Antibody design against a bacterial DUF4242 protein

The target was a bacterial DUF4242 domain-containing protein, possibly one domain of it. Its site combined a helical surface with neighbouring loops and strands. All structures and binding effects here came from prediction and were at best reasonable guesses, never measurements.

Target sequence: MPKFLTFHCEPEKTWEKLEEAYKQLAKETTAVWIRTYYQREKGRRICEWDAPSEESIIVIFKRMCITWEEILSVEEILPMRWR

Starting antibody Fv: VH: EVQLVQSGPELKKPGASVKVSCKASGYTFTEYLINWVRQAPGQGLEWMGWINGNSGMTTYADDFKGRFVFSLDTSVSTAYLQISSLKAEDTAVYYCERYPPDDNWGQGTLVTVSS VL: DIQVTQSPSSLSASVGDRVTITCITSTDVKSFLNWYQQKPGKVPKLLISGASTLQPGVPSRFSGSGSGTDFTLTISSLQPEDVATYYCLQYYSMTDTFGQGTKVEIK

Modelled complex:
């Protein structure tokens, strides 16, 4: 399944609102949220997804009222491949 | 207080263009989507599309792909709807709405297209 | 785009009557359906979000139910101030779709 990174800057969004969103994200089955790296002080997040398409992620963000700066289709390169 | 204030009414001839503005205040503009909704006189609501207040990404309903273009100026927290090659059937009130749907609509902009 | 069929297109009822309005979607939209009220010359007002969540300040005589493809807005006891056109909106897909509206009048 293709891998995506999504980039967000939402400085006014509280942890309580994000936690509500994460509870719903965890239930999604078409696009699978893997993890989020959160820089709390600036409200910046990088989310990792396994999903069939960029659109399948965008529709989730729309329903949940999440804006995004950018979505990148990526390949994962792990050092374990050479260890 | 969240407000969306739209530009004033427009009277245009067929073939002209119009640009409707929707100025937002009272919230962080880049954390929300903006919907555009049309209502022709005596008719129902038509959803036109949305624009992402952060990335500027747009999505249009099928009937609004072509002559209708959404844009942003985030420096003044303003969304725009541009309609080109105006036709008589474009006569309508055009609304902006903040998404998520939490009851924040602009007051509407009447665009009248007549010869 | 997902099709949304709203019924009836208009109705006339007496004060105190129970009024029901239905929306049927062409595909499963889960609970991603809103109800709006629009009075003549006014902007639309959100009544119900997520199929069943009553918005702050909306009278408790309004309720929403349903999921999937079949949705209902109910006014348990119609009041004179409820004269308006009501719309549902699905927001499940990339594009939203309004129902065509239901005009409610007092007879």
């Amino acid at each position: 399944m293709p891998k995506f990174l999504t980039f967000h800057c939402e400085p006014e969004k509280t942890w309580e609102k994000l936690e509500e969103a994460y509870k719903q994200l965890a239930k999604e089955t078409t696009a699978v949220w893997i993890r989020t790296y959160y820089q709390r002080e600036k409200g910046r997040r990088i989310c990792e997804w396994d999903a069939p398409s960029e659109e399948s992620i965008i529709v989730i963000f729309k329903r949940m009222c999440i804006t995004w700066e950018e979505i990148l289709s990526v390949e994962e390169i792990l050092p374990m491949r050479w260890r | 207080e969240v407000q969306l204030v739209q530009s004033g009414p427009e009277l245009k001839k067929p073939g002209a263009s119009v640009k409707v503005s929707c100025k937002a205040s009272g919230y962080t503009f880049t954390e929300y989507l903006i919907n555009w909704v049309r209502q022709a006189p005596g008719q129902g609501l038509e959803w036109m599309g949305w624009i992402n207040g952060n990335s500027g990404m747009t999505t249009y309903a099928d009937d609004f792909k072509g002559r209708f273009v959404f844009s942003l100026d985030t420096s003044v927290s303003t969304a725009y709807l541009q309609i080109s090659s105006l036709k008589a059937e474009d006569t309508a009130v055009y609304y902006c709405e903040r998404y998520p749907p939490d009851d924040n609509w602009g007051q509407g902009t009447l665009v009248t297209v007549s010869s | 785009d997902i099709q949304v069929t709203q019924s009836p297109s208009s109705l006339s009822a007496s004060v105190g009557d129970r009024v029901t309005i239905t929306c049927i979607t062409s595909t499963d939209v889960k609970s991603f359906l809103n109800w709006y009220q629009q009075k003549p010359g006014k902007v639309p007002k959100l009544l119900i979000s997520g199929a069943s969540t009553l918005q702050p300040g909306v009278p408790s005589r309004f309720s929403g139910s349903g999921s999937g493809t079949d949705f209902t807005l109910t006014i348990s006891s119609l009041q004179p101030e409820d004269v308006a056109t009501y719309y549902c909106l699905q927001y499940y897909s990339m594009t939203d779709t309004f129902g065509q509206g239901t005009k409610v009048e007092i007879k």

HC and LC mark the binder's heavy and light chains, and residues without a prefix belong to the target. Numbering is sequential along each chain.

At the start, CDR-H1 lay against E10 and E12, CDR-H2 covered I58, W68 and E69, and CDR-H3 reached K62 and C65. The light chain faced the helix, where LC M94 rested on E55, I58 and V59, LC F32 and LC Y92 lay against R63, and LC D96 formed a salt bridge with K62. This Fv was the first baseline.

The HC L33I + HC Y99E + LC T95V design was predicted to bind far less tightly than the baseline. HC L33 had rested on K62, HC Y99 had covered K62 and C65, and LC T95 had only grazed K62. No reliable pose emerged, so the new contacts were unknown and no single swap could be blamed.

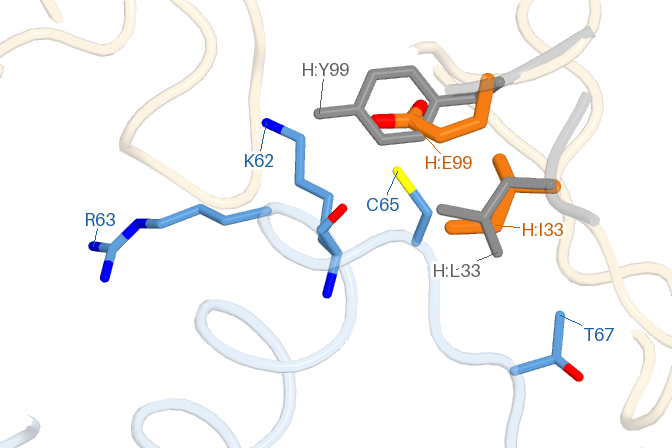
HC Y99E and HC L33I laid onto the earlier pose, with old side chains in gray, new ones in orange and target K62, R63, C65 and T67 in blue. Dashes in these pictures mark polar contacts in a single prediction; the text goes by what most predictions agree on, which may be fewer bonds.

The binder bearing HC Y99L stuck to the target better than the baseline in the prediction. In CDR-H3, leucine kept the contact with C65 but gave up tyrosine's packing and backbone hydrogen bond at K62. Meanwhile HC E31 gained P11 and a hydrogen bond to the K13 backbone, and HC N52 reached T67. The smaller nonpolar side chain may have let the neighbouring loops settle closer. This design became the baseline.

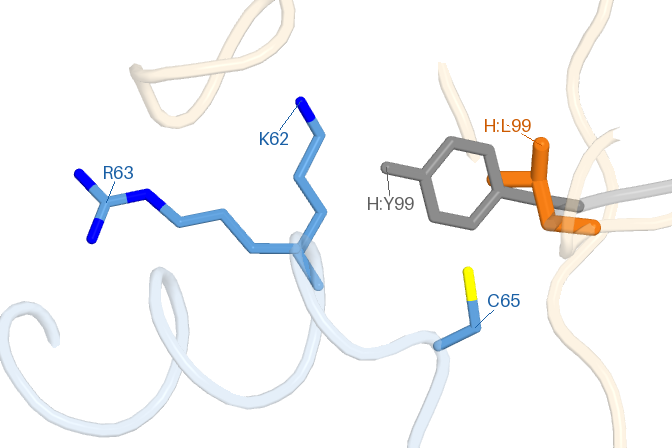
HC Y99L beside target K62, R63 and C65.

Relative to the baseline, HC N52F + LC Y91F + LC Y92R + LC S93E seemed to disfavor the modelled complex. HC N52 in CDR-H2 had hydrogen bonded to the W68 backbone, and the CDR-L3 residues had bonded through their backbones to K62 and R63. The binder now sat differently, with HC F52 on R63, LC F91 on E55 and I58, LC R92 bonded to the W68 backbone and LC E93 hardly engaged. Phenylalanine's inability to replace the asparagine hydrogen bond may have contributed.

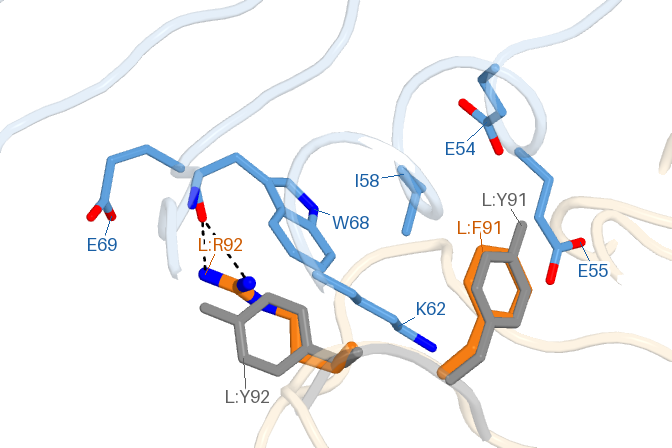
LC Y91F and LC Y92R near target E55, I58, K62 and W68, with the old binder laid onto the new pose.

The HC E31Q design was expected to bind less tightly than the baseline. This CDR-H1 residue still lay along E10, P11 and E12 and bonded to the E12 backbone, but its bond to the K13 backbone disappeared. Contact with T67 also passed from HC N52 to HC L33. A carboxylate accepts hydrogen bonds on both oxygens, which probably suited this loop better than an amide did.

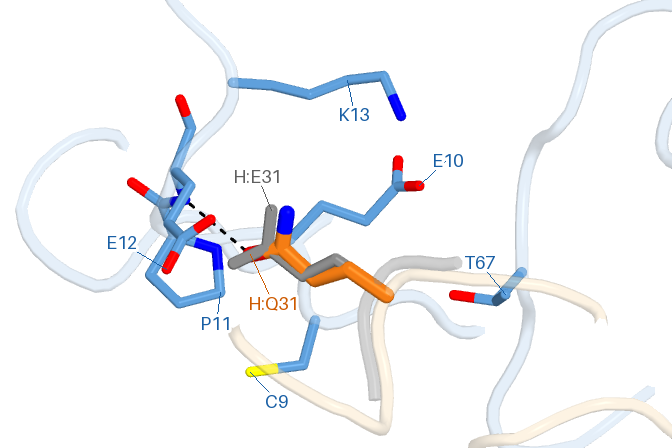
HC E31Q beside target E10, P11, E12 and K13.

With HC E31D + LC S93Y + LC D96E, the binder was computed to stick far worse than the baseline. It could not be placed with confidence. The original residues had held the E12 and K13 backbone (HC E31) and K62 (LC S93 and LC D96). Both acid swaps kept the charge while changing its reach, so geometry may have mattered, though the bulky tyrosine was also a suspect.

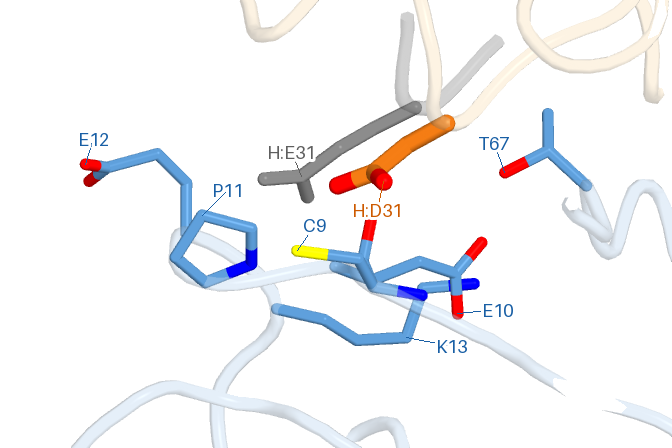
HC E31D laid onto the earlier pose near target E10, P11, E12 and K13.

HC Y32D + HC S55N + HC M57K was predicted to favor complex formation relative to the baseline. In CDR-H1, HC D32 met C65, where tyrosine had only brushed T67. In CDR-H2, serine had made a backbone bond with W68 and touched E69, whereas HC N55 bonded to the backbones of both, a role well suited to an amide. HC K57 kept methionine's contact with W68 but lost I58. Elsewhere, HC L99 reached K62, HC P100 left C65, and HC R98 came near the similarly charged K17. The contributions could not be separated, and all three swaps entered the baseline.

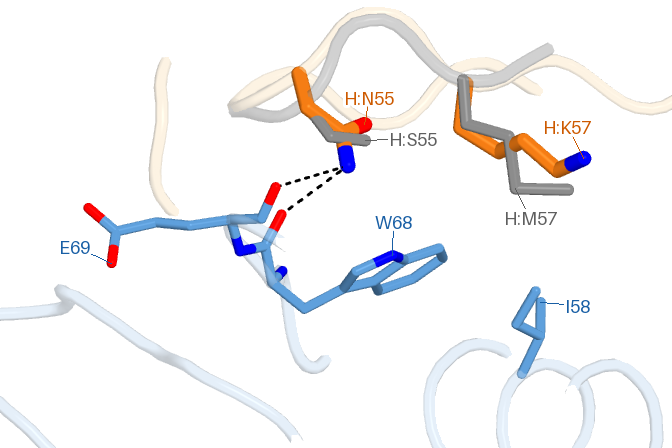
HC S55N and HC M57K beside target I58, W68 and E69.

The LC S31G design was expected to bind about as well as the baseline. Neither serine nor glycine at this CDR-L1 position touched the target consistently. HC L33 lost C65 and HC N54 lost T67 without evident cost. The swap was not kept.

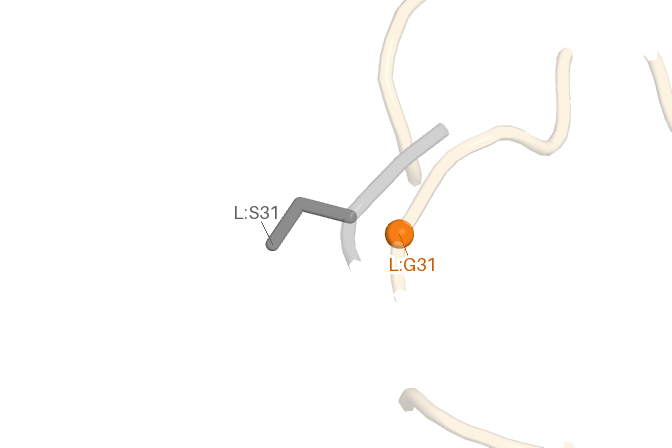
LC S31G, with no target residue close enough to draw.

The binder carrying HC L99T + LC D96Y stuck far worse than the baseline in the prediction. Its pose changed, with HC T99 retaining K62 but losing C65. In CDR-L3, LC Y96 merely grazed V59, where aspartate had paired with K62. Losing that salt bridge was a plausible cause, although neither swap was tested alone.

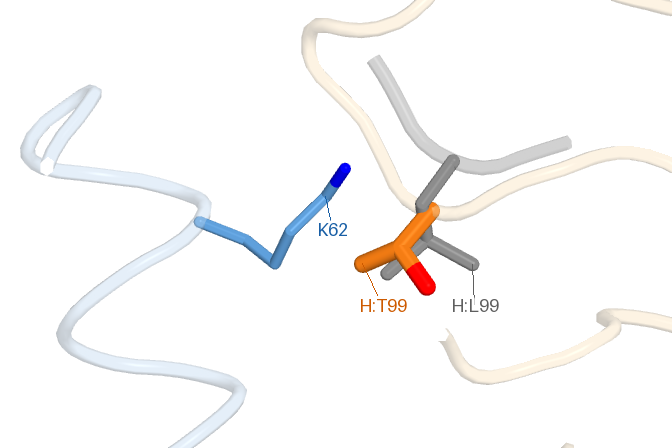
HC L99T near target K62, with the old binder laid onto the new pose.

Compared with the baseline, HC E31Q + HC N52E seemed to strongly disfavor the computed complex. No dependable pose was found. Both original side chains had hydrogen bonded to target backbone, HC E31 at E12 and K13, and HC N52 at W68. HC E31Q had already been unfavorable alone, and a longer, charged side chain with no donor at HC 52 may have added to the damage.

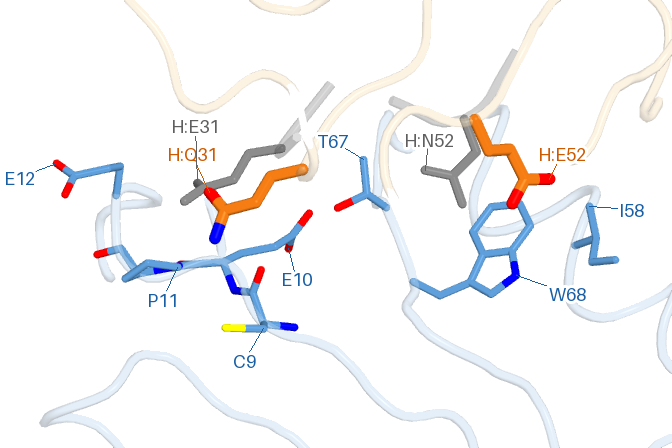
HC E31Q and HC N52E laid onto the earlier pose near target E10, E12, T67 and W68.

The LC M94K design was predicted to bind less tightly than the baseline. Methionine in CDR-L3 had rested on I58 and V59, while lysine only skimmed V59. This nonpolar patch of the helix probably offered little to a charged side chain. HC N54 also lost T67, and the separation of HC R98 from K17 did not make up the difference.

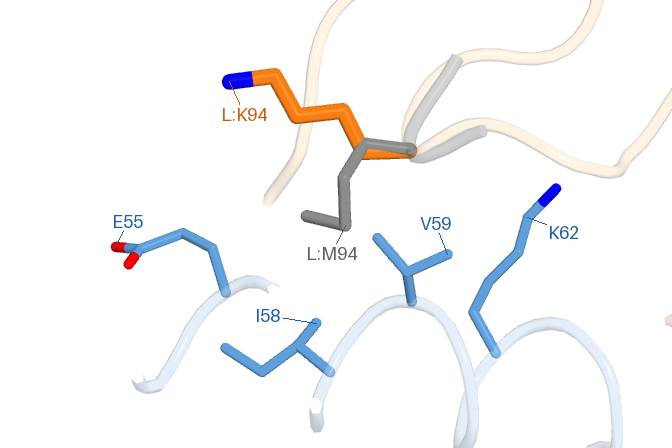
LC M94K beside target E55, I58, V59 and K62.

The binder bearing HC D32K + HC K57R + HC L99R + LC S93G was modelled as sticking far worse than the baseline. HC K32 left C65 and scarcely reached T67, HC R57 added I58 to its W68 contact, HC R99 kept C65 but lost K62, and LC G93 preserved the backbone bond to K62. HC E31 lost its bonds with K13, although HC T28 gained one to E12. The added positive charge may have been unwelcome near K62 and R63.

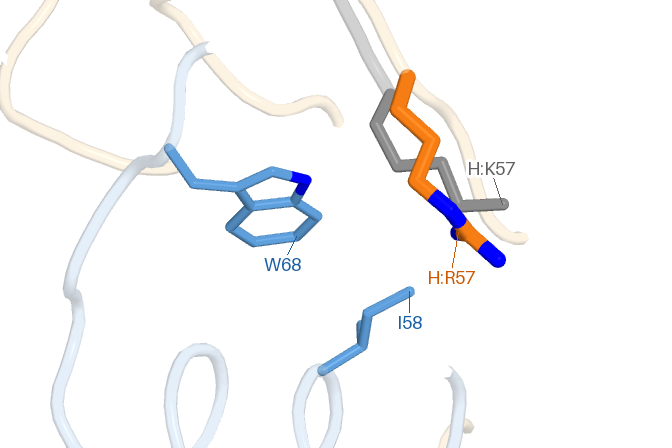
HC K57R beside target I58 and W68.

Relative to the baseline, HC D32L + LC F32Y seemed to leave predicted complex formation about unchanged. HC L32 gave up C65 for a glancing touch on T67. In CDR-L1, LC Y32 stayed on R63 and added a hydrogen bond to E28. CDR-H1 gained contacts with E12 while other heavy-chain contacts with T67 and K62 lapsed, so gains and losses may have cancelled. The baseline stayed.

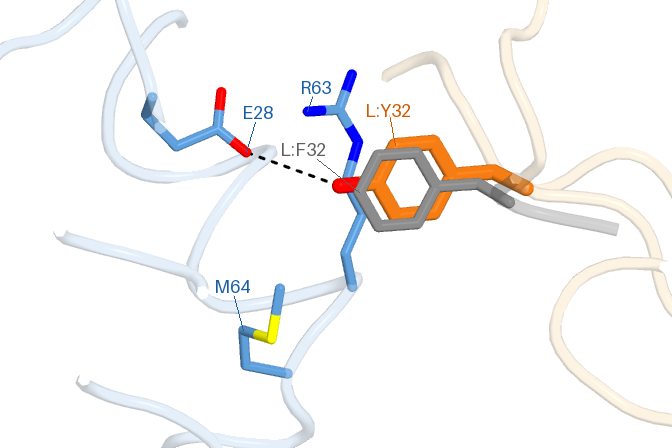
LC F32Y beside target E28, R63 and M64.

The HC T28L + HC L99P design was expected to bind about as tightly as the baseline. Leucine in CDR-H1 extended threonine's E12 contact to P11, and proline kept C65 but not K62. HC K57 picked up I58, while HC N55 lost its bond to E69. Proline thus appeared tolerable at HC 99 in this pairing, but neither swap was retained.

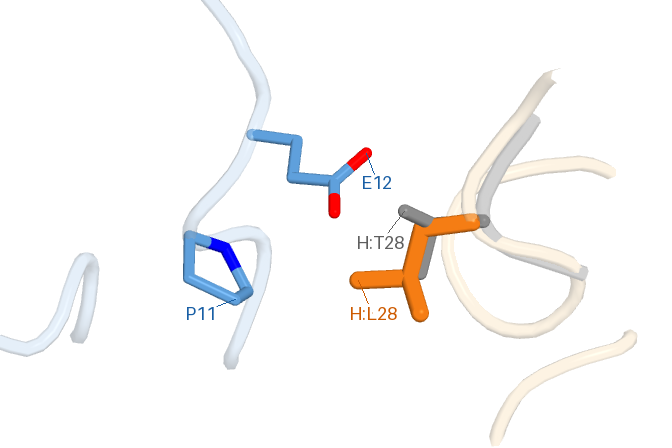
HC T28L beside target P11 and E12.

With HC L99F + HC D102S + LC F32Q, the binder was predicted to stick far worse than the baseline. Previously HC L99 had covered K62 and C65, HC D102 in CDR-H3 had formed a salt bridge with K17, and LC F32 had lain against R63. Without a trustworthy new pose, the contacts could not show which change mattered.

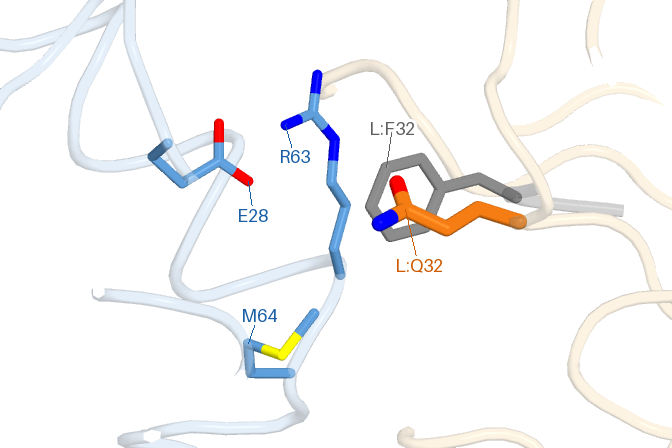
LC F32Q laid onto the earlier pose near target E28, R63 and M64.

Against the baseline, LC S93G + LC M94F appeared to strongly disfavor the modelled complex. LC S93 had bonded through its backbone to K62, and LC M94 had covered I58 and V59, but the variant had no reliable placement. A rigid ring may have fitted the helix less well than flexible methionine, although glycine could also have loosened CDR-L3.

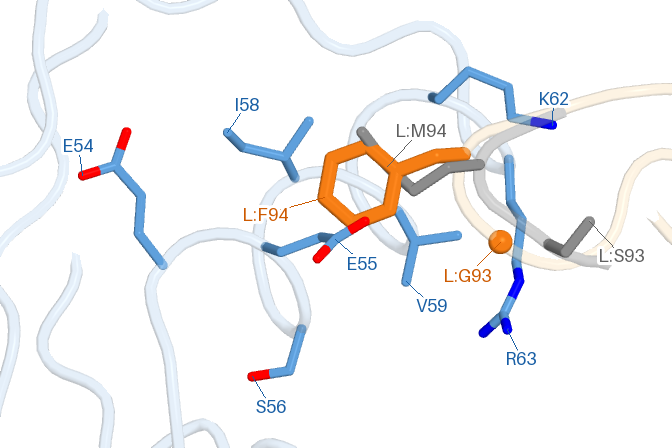
LC M94F and LC S93G laid onto the earlier pose near target E55, I58, V59 and K62.

The HC L33Y + HC L99I + LC S93G + LC T95F design was computed to bind more tightly than the baseline. In CDR-H1, leucine had touched only C65, whereas HC Y33 spread across K62, C65, I66 and T67 and hydrogen bonded to the I66 backbone. HC I99 kept K62 but not C65, LC G93 lost the backbone bond to K62, and LC 95 had no steady contact before or after. HC N54 gained a bond to the C9 backbone as CDR-H2 packing shifted around W68. Tyrosine's broad ring and hydroxyl offered the likeliest explanation, though its effect was not isolated. All four swaps were carried forward.

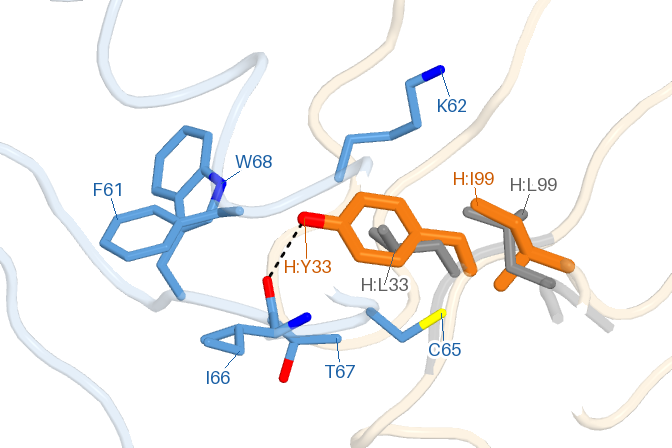
HC L33Y and HC L99I beside target K62, C65, I66 and T67.

The binder carrying HC E31V + HC N54D was expected to stick far worse than the baseline. Its pose was unresolved. Valine could not reproduce the side-chain bonds of HC E31 to the E12 and K13 backbone. HC N54 had rested on T67 and W68 and bonded to the C9 backbone, perhaps as a donor, a role aspartate could not fill. Either loss could have contributed.

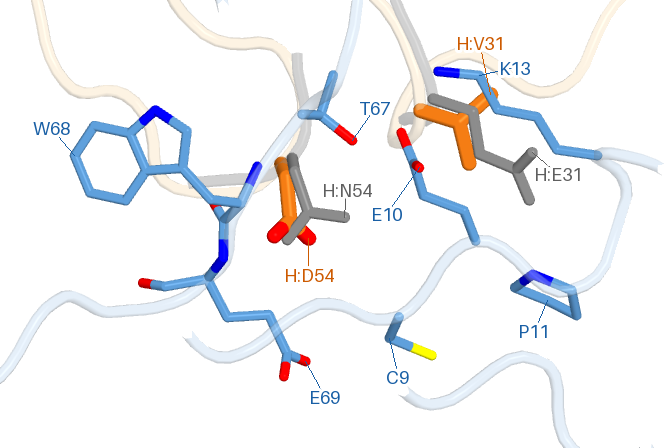
HC E31V and HC N54D laid onto the earlier pose near target C9, K13, T67 and W68.

Relative to the baseline, HC T58P + HC D102G seemed to favor complex formation in the prediction. HC 58 in CDR-H2 made no lasting contact in either form, and HC G102 gave up the salt bridge with K17. HC K57 gained a salt bridge with E54, while HC N52 and HC N55 lost packing on T67 and W68, respectively. The swapped residues' own contacts did not explain the gain, which may have come from altered loop shapes. Both swaps were kept.

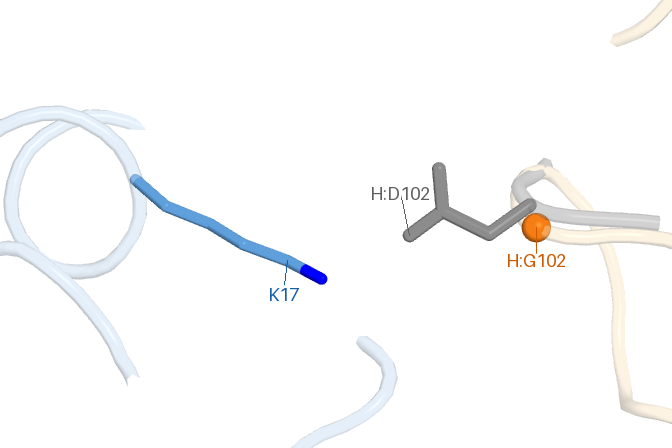
HC D102G shown with target K17.

That design was the best overall, with a confidently modelled interface and far better predicted binding than the start. It carried HC Y32D + HC L33Y + HC S55N + HC M57K + HC T58P + HC Y99I + HC D102G + LC S93G + LC T95F.

Final sequence: VH: EVQLVQSGPELKKPGASVKVSCKASGYTFTEDYINWVRQAPGQGLEWMGWINGNNGKPTYADDFKGRFVFSLDTSVSTAYLQISSLKAEDTAVYYCERIPPGDNWGQGTLVTVSS VL: DIQVTQSPSSLSASVGDRVTITCITSTDVKSFLNWYQQKPGKVPKLLISGASTLQPGVPSRFSGSGSGTDFTLTISSLQPEDVATYYCLQYYGMFDTFGQGTKVEIK

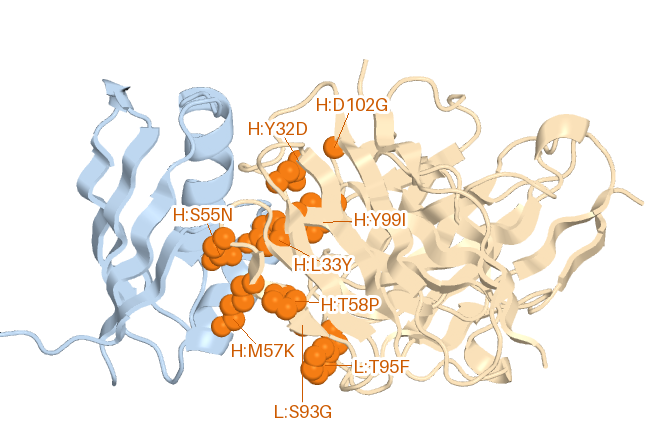
The whole final complex, with the target in pale blue, the binder in pale orange and side chains that differ from the start as orange spheres.

The predictions favored a heavy chain that hydrogen bonded to the target's exposed backbone: glutamate at HC 31 for E12 and K13, tyrosine at HC 33 for I66, and asparagines at HC 52, 54 and 55 for W68, C9 and E69. Near C65, which HC I99 touched in the final complex, they favored a moderately sized nonpolar side chain at HC 99. Along the helix, the favored arrangement held K62 with the aspartate of LC D96 and the ring of HC W50, paired HC K57 with E54, set flexible LC M94 against I58, and laid aromatic residues at LC 32, 91 and 92 against R63.

The clearest things to avoid, each shown by a single swap, were an amide in place of the HC E31 carboxylate and a lysine at LC 94. Designs that replaced HC N52, HC N54 or LC D96, or put a charged, polar or aromatic residue at HC 99, also fared poorly, though always alongside other swaps. The predictions were more forgiving at LC 31 and HC 28, and they did not require the salt bridge to K17.